# A helical minibinder against a DUF4180 domain

A tryptophan and a tyrosine on a protein surface offer broad faces for packing, but when charges and amides surround them, a partner must cover the rings while accommodating the polar rim. This was the problem posed by a DUF4180 domain-containing protein from Deinococcaceae. All structures and binding changes described here were predicted by computation, not observed in experiments.

Target sequence: MNHRIVQVGDQTYIEVTSSGTSLATEQDALDLIALSWEKGIPLLLLHRDVFTDAFFQLRSGVAGAVLQKFSNYNLKVAAIIPDRSSQHARFQELVGETSRGRTFAVFDARAAAEAWLLG

Starting binder, 63 residues: SEESIRRLRFARRQVRDFVRNYADRLEEALRNGDGDIEELIKKFEKDVAEMARFLRRVIRSAQ

The target's site comprised a helical stretch bearing Leu30, Ile33, Ala34 and Trp37, a loop from Gly40 to Pro42, and a neighbouring patch of Lys69, Asn72, Tyr73 and Asn74. The binder laid two helices across it. Each mutant was built on the current lead, initially the starting design, and compared with it.

## Arginine 7 to methionine, valine 15 to proline

This mutant's predicted affinity sank far below the current lead's, and it was dropped. The binder's Arg7 had hydrogen-bonded to the backbone of target Glu38, while Val15 grazed target Trp37. No reliable pose emerged afterwards. Proline lacks the amide hydrogen a helix needs and may have disrupted the first helix, although the swaps were not separated.

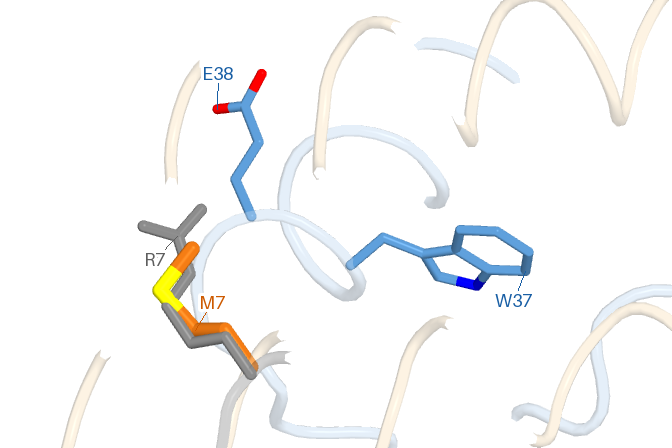
Arginine 7 to methionine near target Trp37 and Glu38, with the old side chain gray, the new one orange and target residues blue. In every panel, a dashed line is a polar contact in that particular model; the discussion ignores those that don't recur across predictions.

## Asparagine 21 to arginine, aspartate 47 to glutamate

Given these swaps, the model expected greatly improved binding, and the mutant became the current lead. Binder position 21 moved its hydrogen bond from the backbone of target Ser71 to that of Asn72. At 47, aspartate's salt bridge to target Lys69 and hydrogen bonds to Asn72 and Tyr73 gave way to glancing contacts. Arginine's reach may have helped, but the contacts did not explain so large a gain.

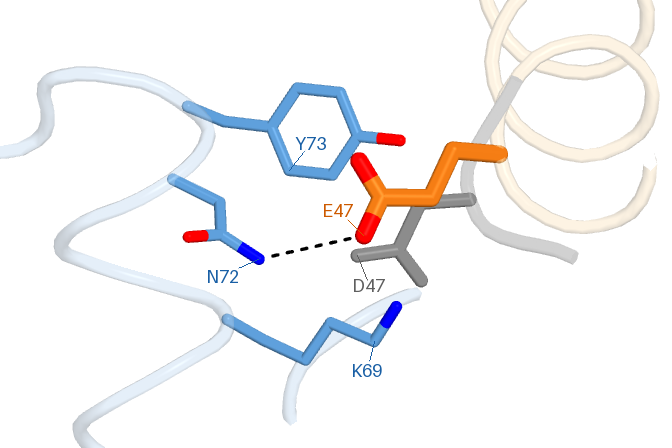
Aspartate 47 to glutamate, beside target Lys69, Asn72 and Tyr73.

## Aspartate 17 to glutamate, arginine 53 to lysine

The pair was predicted to be strongly affinity-lowering and was discarded. The binder's Glu17 rested on target Asn74, which aspartate had only brushed, while Lys53 lost arginine's faint contact with target Gln27 and Leu30. The binder's Arg21 also shifted back from target Asn72 to Ser71. These small changes left the size of the loss unexplained.

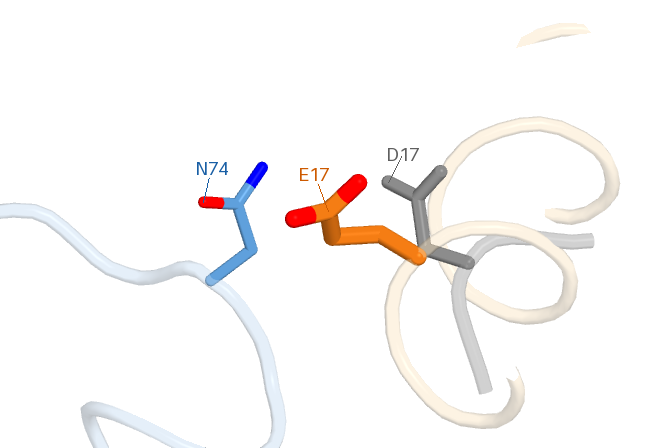
Aspartate 17 to glutamate, beside target Asn74.

## Glutamate 47 to glutamine, serine 61 to aspartate

The mutant's computed affinity stayed about level with the current lead's, and neither swap was kept. The binder's Gln47 improved on glutamate's light touch, hydrogen-bonding to the backbone of target Asn72 and packing against Tyr73. However, Asp61 put a negative charge beside target Glu38, where serine had rested. A gain and a repulsion may have cancelled.

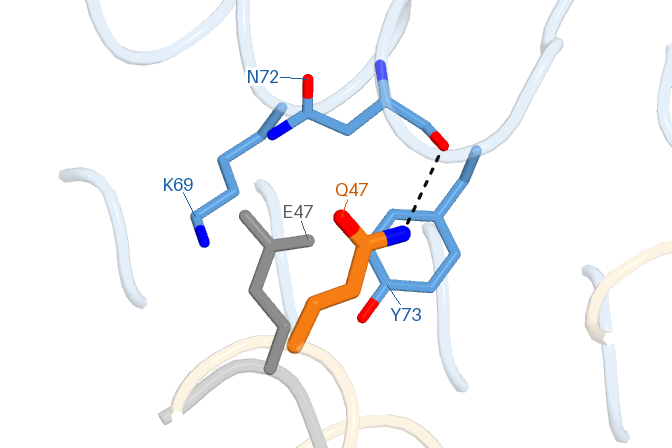
Glutamate 47 to glutamine, with target Lys69, Asn72 and Tyr73.

## Methionine 51 to valine

With this swap alone, the model expected improved binding, and the mutant became the current lead. Both binder side chains lay against target Trp37 and Tyr73, so no new partner accounted for the gain. Valine is compact and has fewer rotatable bonds, and perhaps covered the rings with less loss of freedom.

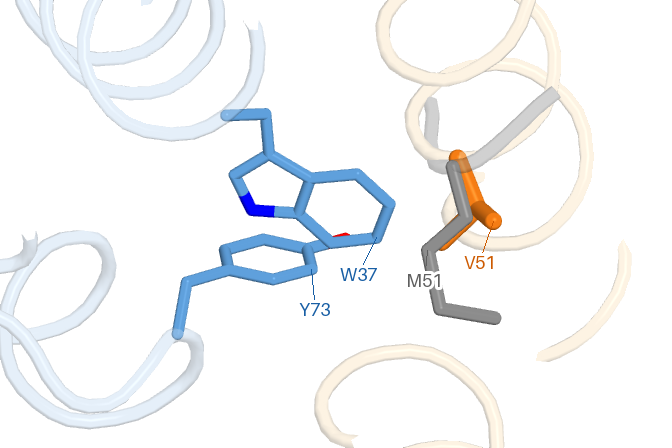
Methionine 51 to valine, against target Trp37 and Tyr73.

## Arginine 7 to lysine

This swap was predicted to be affinity-preserving and was not adopted. The binder's Arg7 had lain against target Lys39 despite their like charges. Lysine also packed there, and added packing and a backbone hydrogen bond with target Glu38. The extra contacts brought no evident benefit, suggesting that either long cation suited this edge.

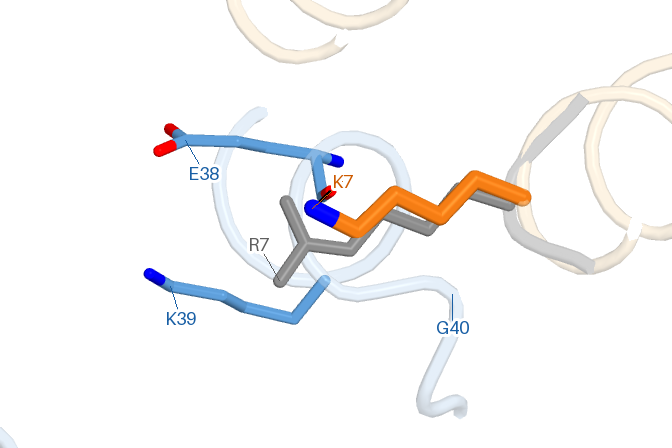
Arginine 7 to lysine, near target Glu38, Lys39 and Gly40.

## Aspartate 17 to lysine, arginine 53 to tyrosine

The mutant's predicted affinity rose above the current lead's, and both swaps were carried forward. In the lead's latest model, the binder's Asp17 hydrogen-bonded to target Asn74 and Arg53 to target Gln27. Lys17 hardly reached Asn74, whereas Tyr53 lay on target Ala34 and hydrogen-bonded to Asp31. The ring plausibly extended the nonpolar interface, but neither swap could be credited alone.

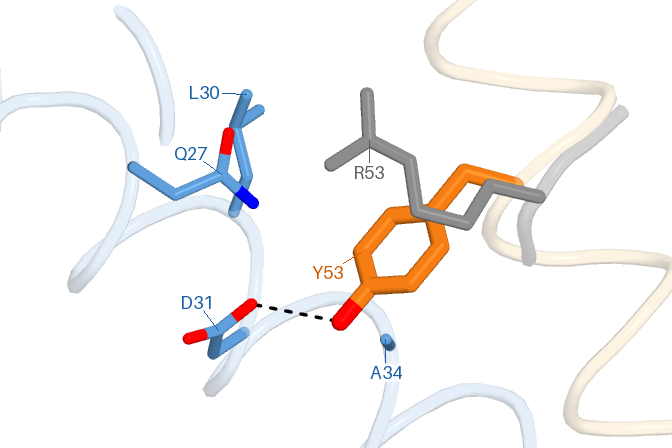
Arginine 53 to tyrosine, among target Gln27, Leu30, Asp31 and Ala34.

## Phenylalanine 10 to leucine, arginine 57 to leucine

For these swaps the model expected sharply diminished binding, and the current lead stood. The binder's Phe10 had spanned target Trp37, Gly40, Ile41 and Pro42, while leucine reached only Gly40. The binder's Leu57 still met target Ala34 but could not replace arginine's salt bridge to Glu38. Either loss could have contributed.

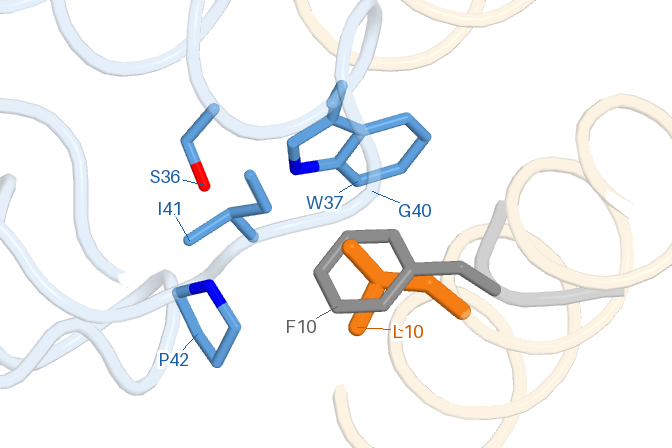
Phenylalanine 10 to leucine, by target Trp37, Gly40, Ile41 and Pro42.

## Glutamine 14 to phenylalanine, lysine 17 to asparagine

This pair was predicted to lower affinity severely and was set aside. The binder's Gln14 had packed on target Trp37 and hydrogen-bonded to Asn74. Phenylalanine touched target Trp37 and Tyr73 but could form no such bond, and the binder's Asn17 lost lysine's slight contact with Asn74. Added aromatic surface apparently did not compensate for leaving that amide unpartnered.

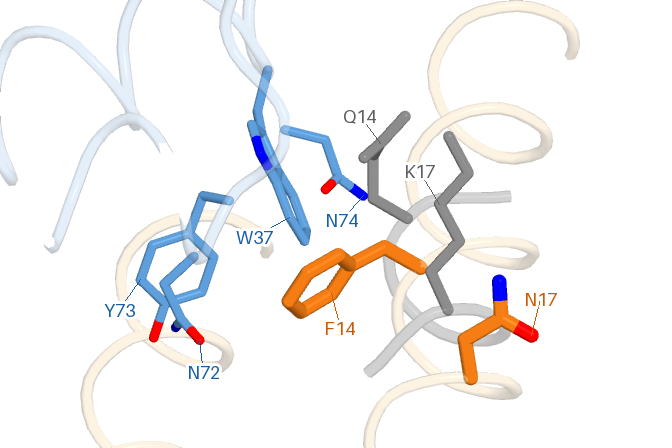
Glutamine 14 to phenylalanine and lysine 17 to asparagine, facing target Trp37, Tyr73 and Asn74.

## Glutamate 47 to valine, phenylalanine 54 to methionine

The mutant's modelled affinity fell far below the current lead's, and it was abandoned. The binder's Glu47 had by then been hydrogen-bonding to target Asn72, whereas valine only skimmed Tyr73. The binder's Phe54 had nestled among target Leu30, Ile33, Ala34, Trp37 and Tyr73, and methionine missed Leu30. A polar link and some nonpolar packing thus disappeared together.

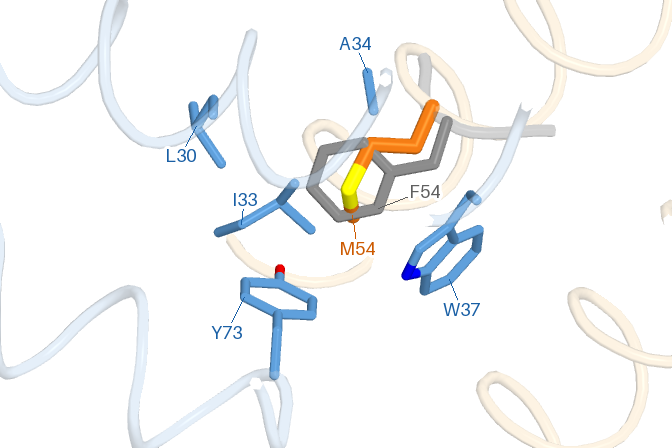
Phenylalanine 54 to methionine, among target Leu30, Ile33, Ala34, Trp37 and Tyr73.

## Phenylalanine 10 to tyrosine

Given this swap, the model expected essentially unaltered binding, so the current lead kept phenylalanine. The binder's Tyr10 no longer touched target Ile41 but still covered Trp37, Gly40 and Pro42. The shared flat ring seemed to be what mattered, with the hydroxyl tolerated.

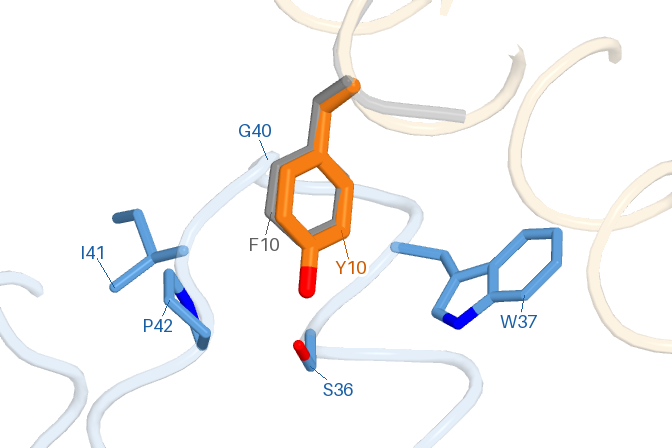
Phenylalanine 10 to tyrosine, over target Trp37, Gly40, Ile41 and Pro42.

## Tyrosine 53 to phenylalanine

This swap was computed to be affinity-preserving and was not taken forward. Without its hydroxyl, the binder's ring lost the hydrogen bond to target Asp31, but it stayed on Ala34 and gained Leu30. That bond therefore appeared dispensable, or replaceable by a little more packing.

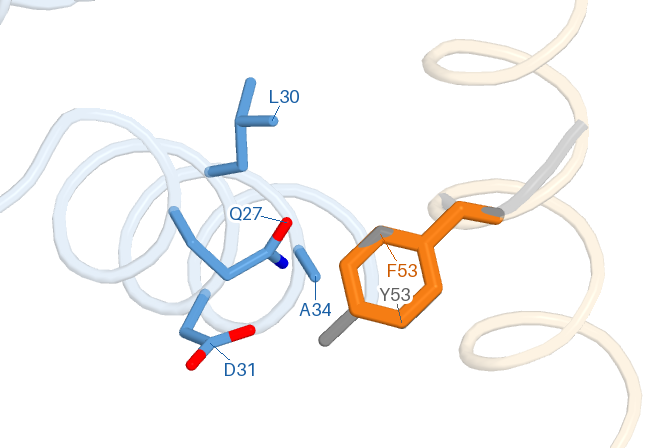
Tyrosine 53 to phenylalanine, near target Leu30, Asp31 and Ala34.

## Glutamine 14 to tyrosine, valine 58 to arginine

The mutant's predicted affinity dropped far beneath the current lead's, and it was discarded. Like phenylalanine before it, the binder's Tyr14 met target Trp37 and Tyr73 but lost glutamine's hydrogen bond to Asn74. The binder's Val58 had sat on Trp37, whereas arginine merely grazed that ring and target Glu38. Both bulkier residues may have fitted poorly.

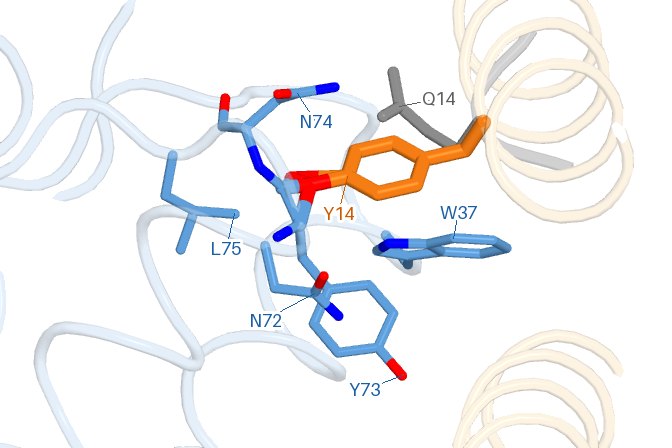
Glutamine 14 to tyrosine, beside target Trp37, Tyr73 and Asn74.

## Arginine 6 to glycine, arginine 21 to glutamate

Here the model expected diminished binding, and neither swap was retained. The binder's Arg6 had hydrogen-bonded to the backbone of target Lys39 and Gly40, and Arg21 to both backbone and side chain of target Asn72. Neither replacement held a lasting contact. Glycine and glutamate cannot donate side-chain hydrogen bonds as arginine does, which probably loosened both ends of this contact strip.

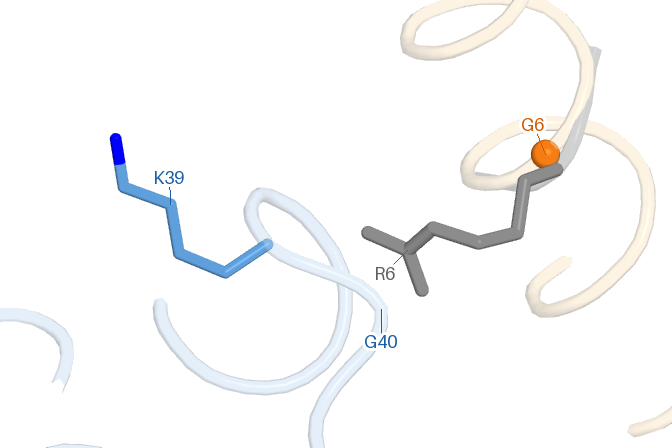
Arginine 6 to glycine, next to target Lys39 and Gly40.

## Phenylalanine 10 to arginine

This swap was predicted to be affinity-lowering and was left behind. Like leucine, the binder's Arg10 touched only target Gly40, giving up Trp37, Ile41 and Pro42. With no accompanying swap, it gave cleaner evidence that this shelf preferred an aromatic ring.

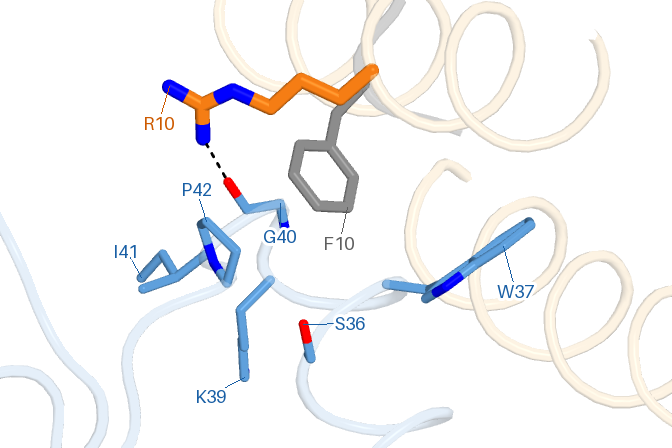
Phenylalanine 10 to arginine, near target Trp37, Gly40, Ile41 and Pro42.

## Phenylalanine 54 to valine

The mutant's computed affinity sank far below the current lead's, and phenylalanine stayed. The binder's Val54 kept target Leu30, Ala34 and Trp37 but fell short of Ile33 and Tyr73. Valine had suited binder position 51, yet here it seemed too small to bridge the two parts of the site.

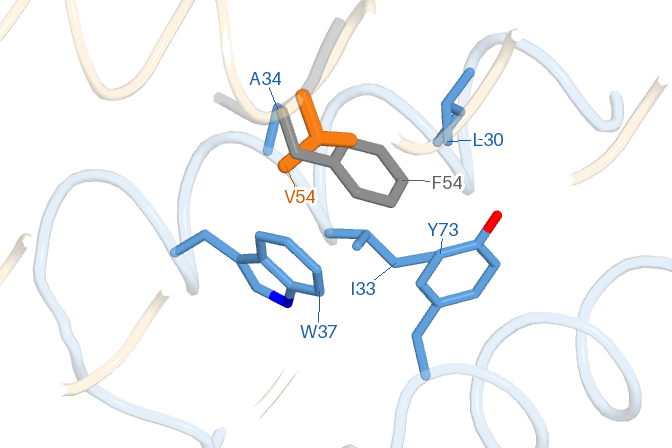
Phenylalanine 54 to valine, amid target Leu30, Ile33, Ala34, Trp37 and Tyr73.

## Arginine 6 to asparagine, phenylalanine 54 to tyrosine

Given this pair, the model expected greatly diminished binding, and the current lead was unchanged. The binder's Asn6 lost arginine's backbone hydrogen bonds to target Lys39 and Gly40. Its Tyr54 kept most of phenylalanine's neighbours but exchanged packing on target Leu30 for a hydrogen bond to that residue's backbone. The hydroxyl may have been awkward in a nonpolar pocket, though its effect was not isolated.

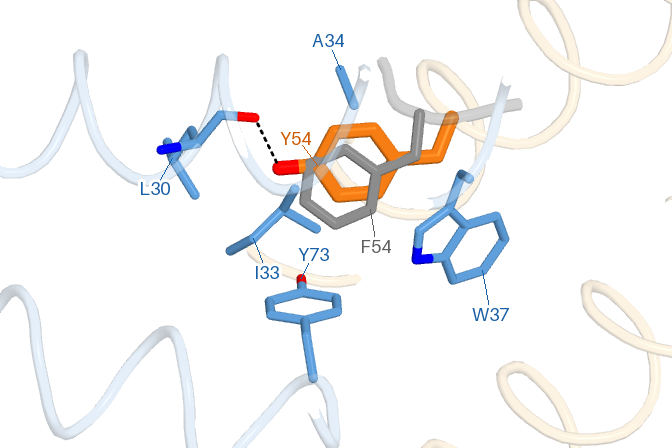
Phenylalanine 54 to tyrosine, with target Leu30, Ile33, Ala34, Trp37 and Tyr73.

## Phenylalanine 54 to leucine, arginine 57 to glutamine

The pair was predicted to be affinity-lowering and was not kept. The binder's Leu54 touched the same target residues as phenylalanine, while Gln57 packed on target Ala34 and Glu38 without arginine's salt bridge. The missing charge pair, a looser fit by leucine, or both could have been responsible.

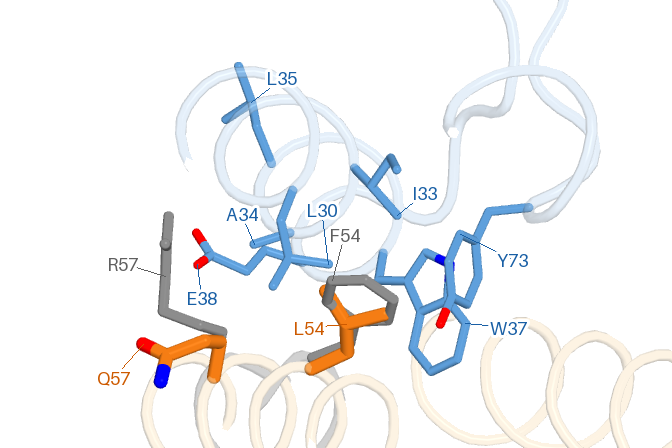
Phenylalanine 54 to leucine and arginine 57 to glutamine, along target Leu30, Ala34, Trp37, Glu38 and Tyr73.

## The resulting design and what the target asked of it

The best design was the mutant that introduced Lys17 and Tyr53, which also inherited Arg21, Glu47 and Val51. It had a confidently modelled interface and was predicted to bind far better than the starting binder.

Final sequence: SEESIRRLRFARRQVRKFVRRYADRLEEALRNGDGDIEELIKKFEKEVAEVAYFLRRVIRSAQ

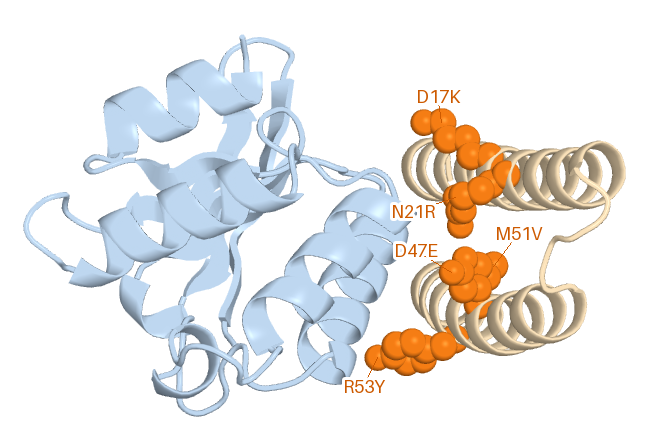
The whole final complex, with the target pale blue, the binder pale orange and side chains differing from the start as orange spheres.

The predictions favored a nonpolar centre around target Trp37 and Tyr73. Phenylalanine at binder position 54 bridged these rings and the target's Leu30, Ile33 and Ala34. Binder position 10 called for phenylalanine or tyrosine against the target's Gly40 to Pro42 loop. Compact valine was preferred to methionine at binder position 51, with Leu55 and Val58 completing the packing, and either phenylalanine or tyrosine served at 53.

At the rim, the favored designs paired the binder's Arg6 with the target's loop backbone, Gln14 with Asn74, Arg21 and Glu47 with Asn72, and Arg57 with Glu38. These preferences were less certain because they came from paired swaps. Binder position 7 accepted arginine or lysine.

The predictions argued most directly against losing the aromatic ring at binder position 10 or shrinking 54 to valine. More tentatively, they discouraged other replacements at 54, aromatics at 14, arginine at 58, proline within the first helix, and removal of the rim's hydrogen bonds and salt bridge.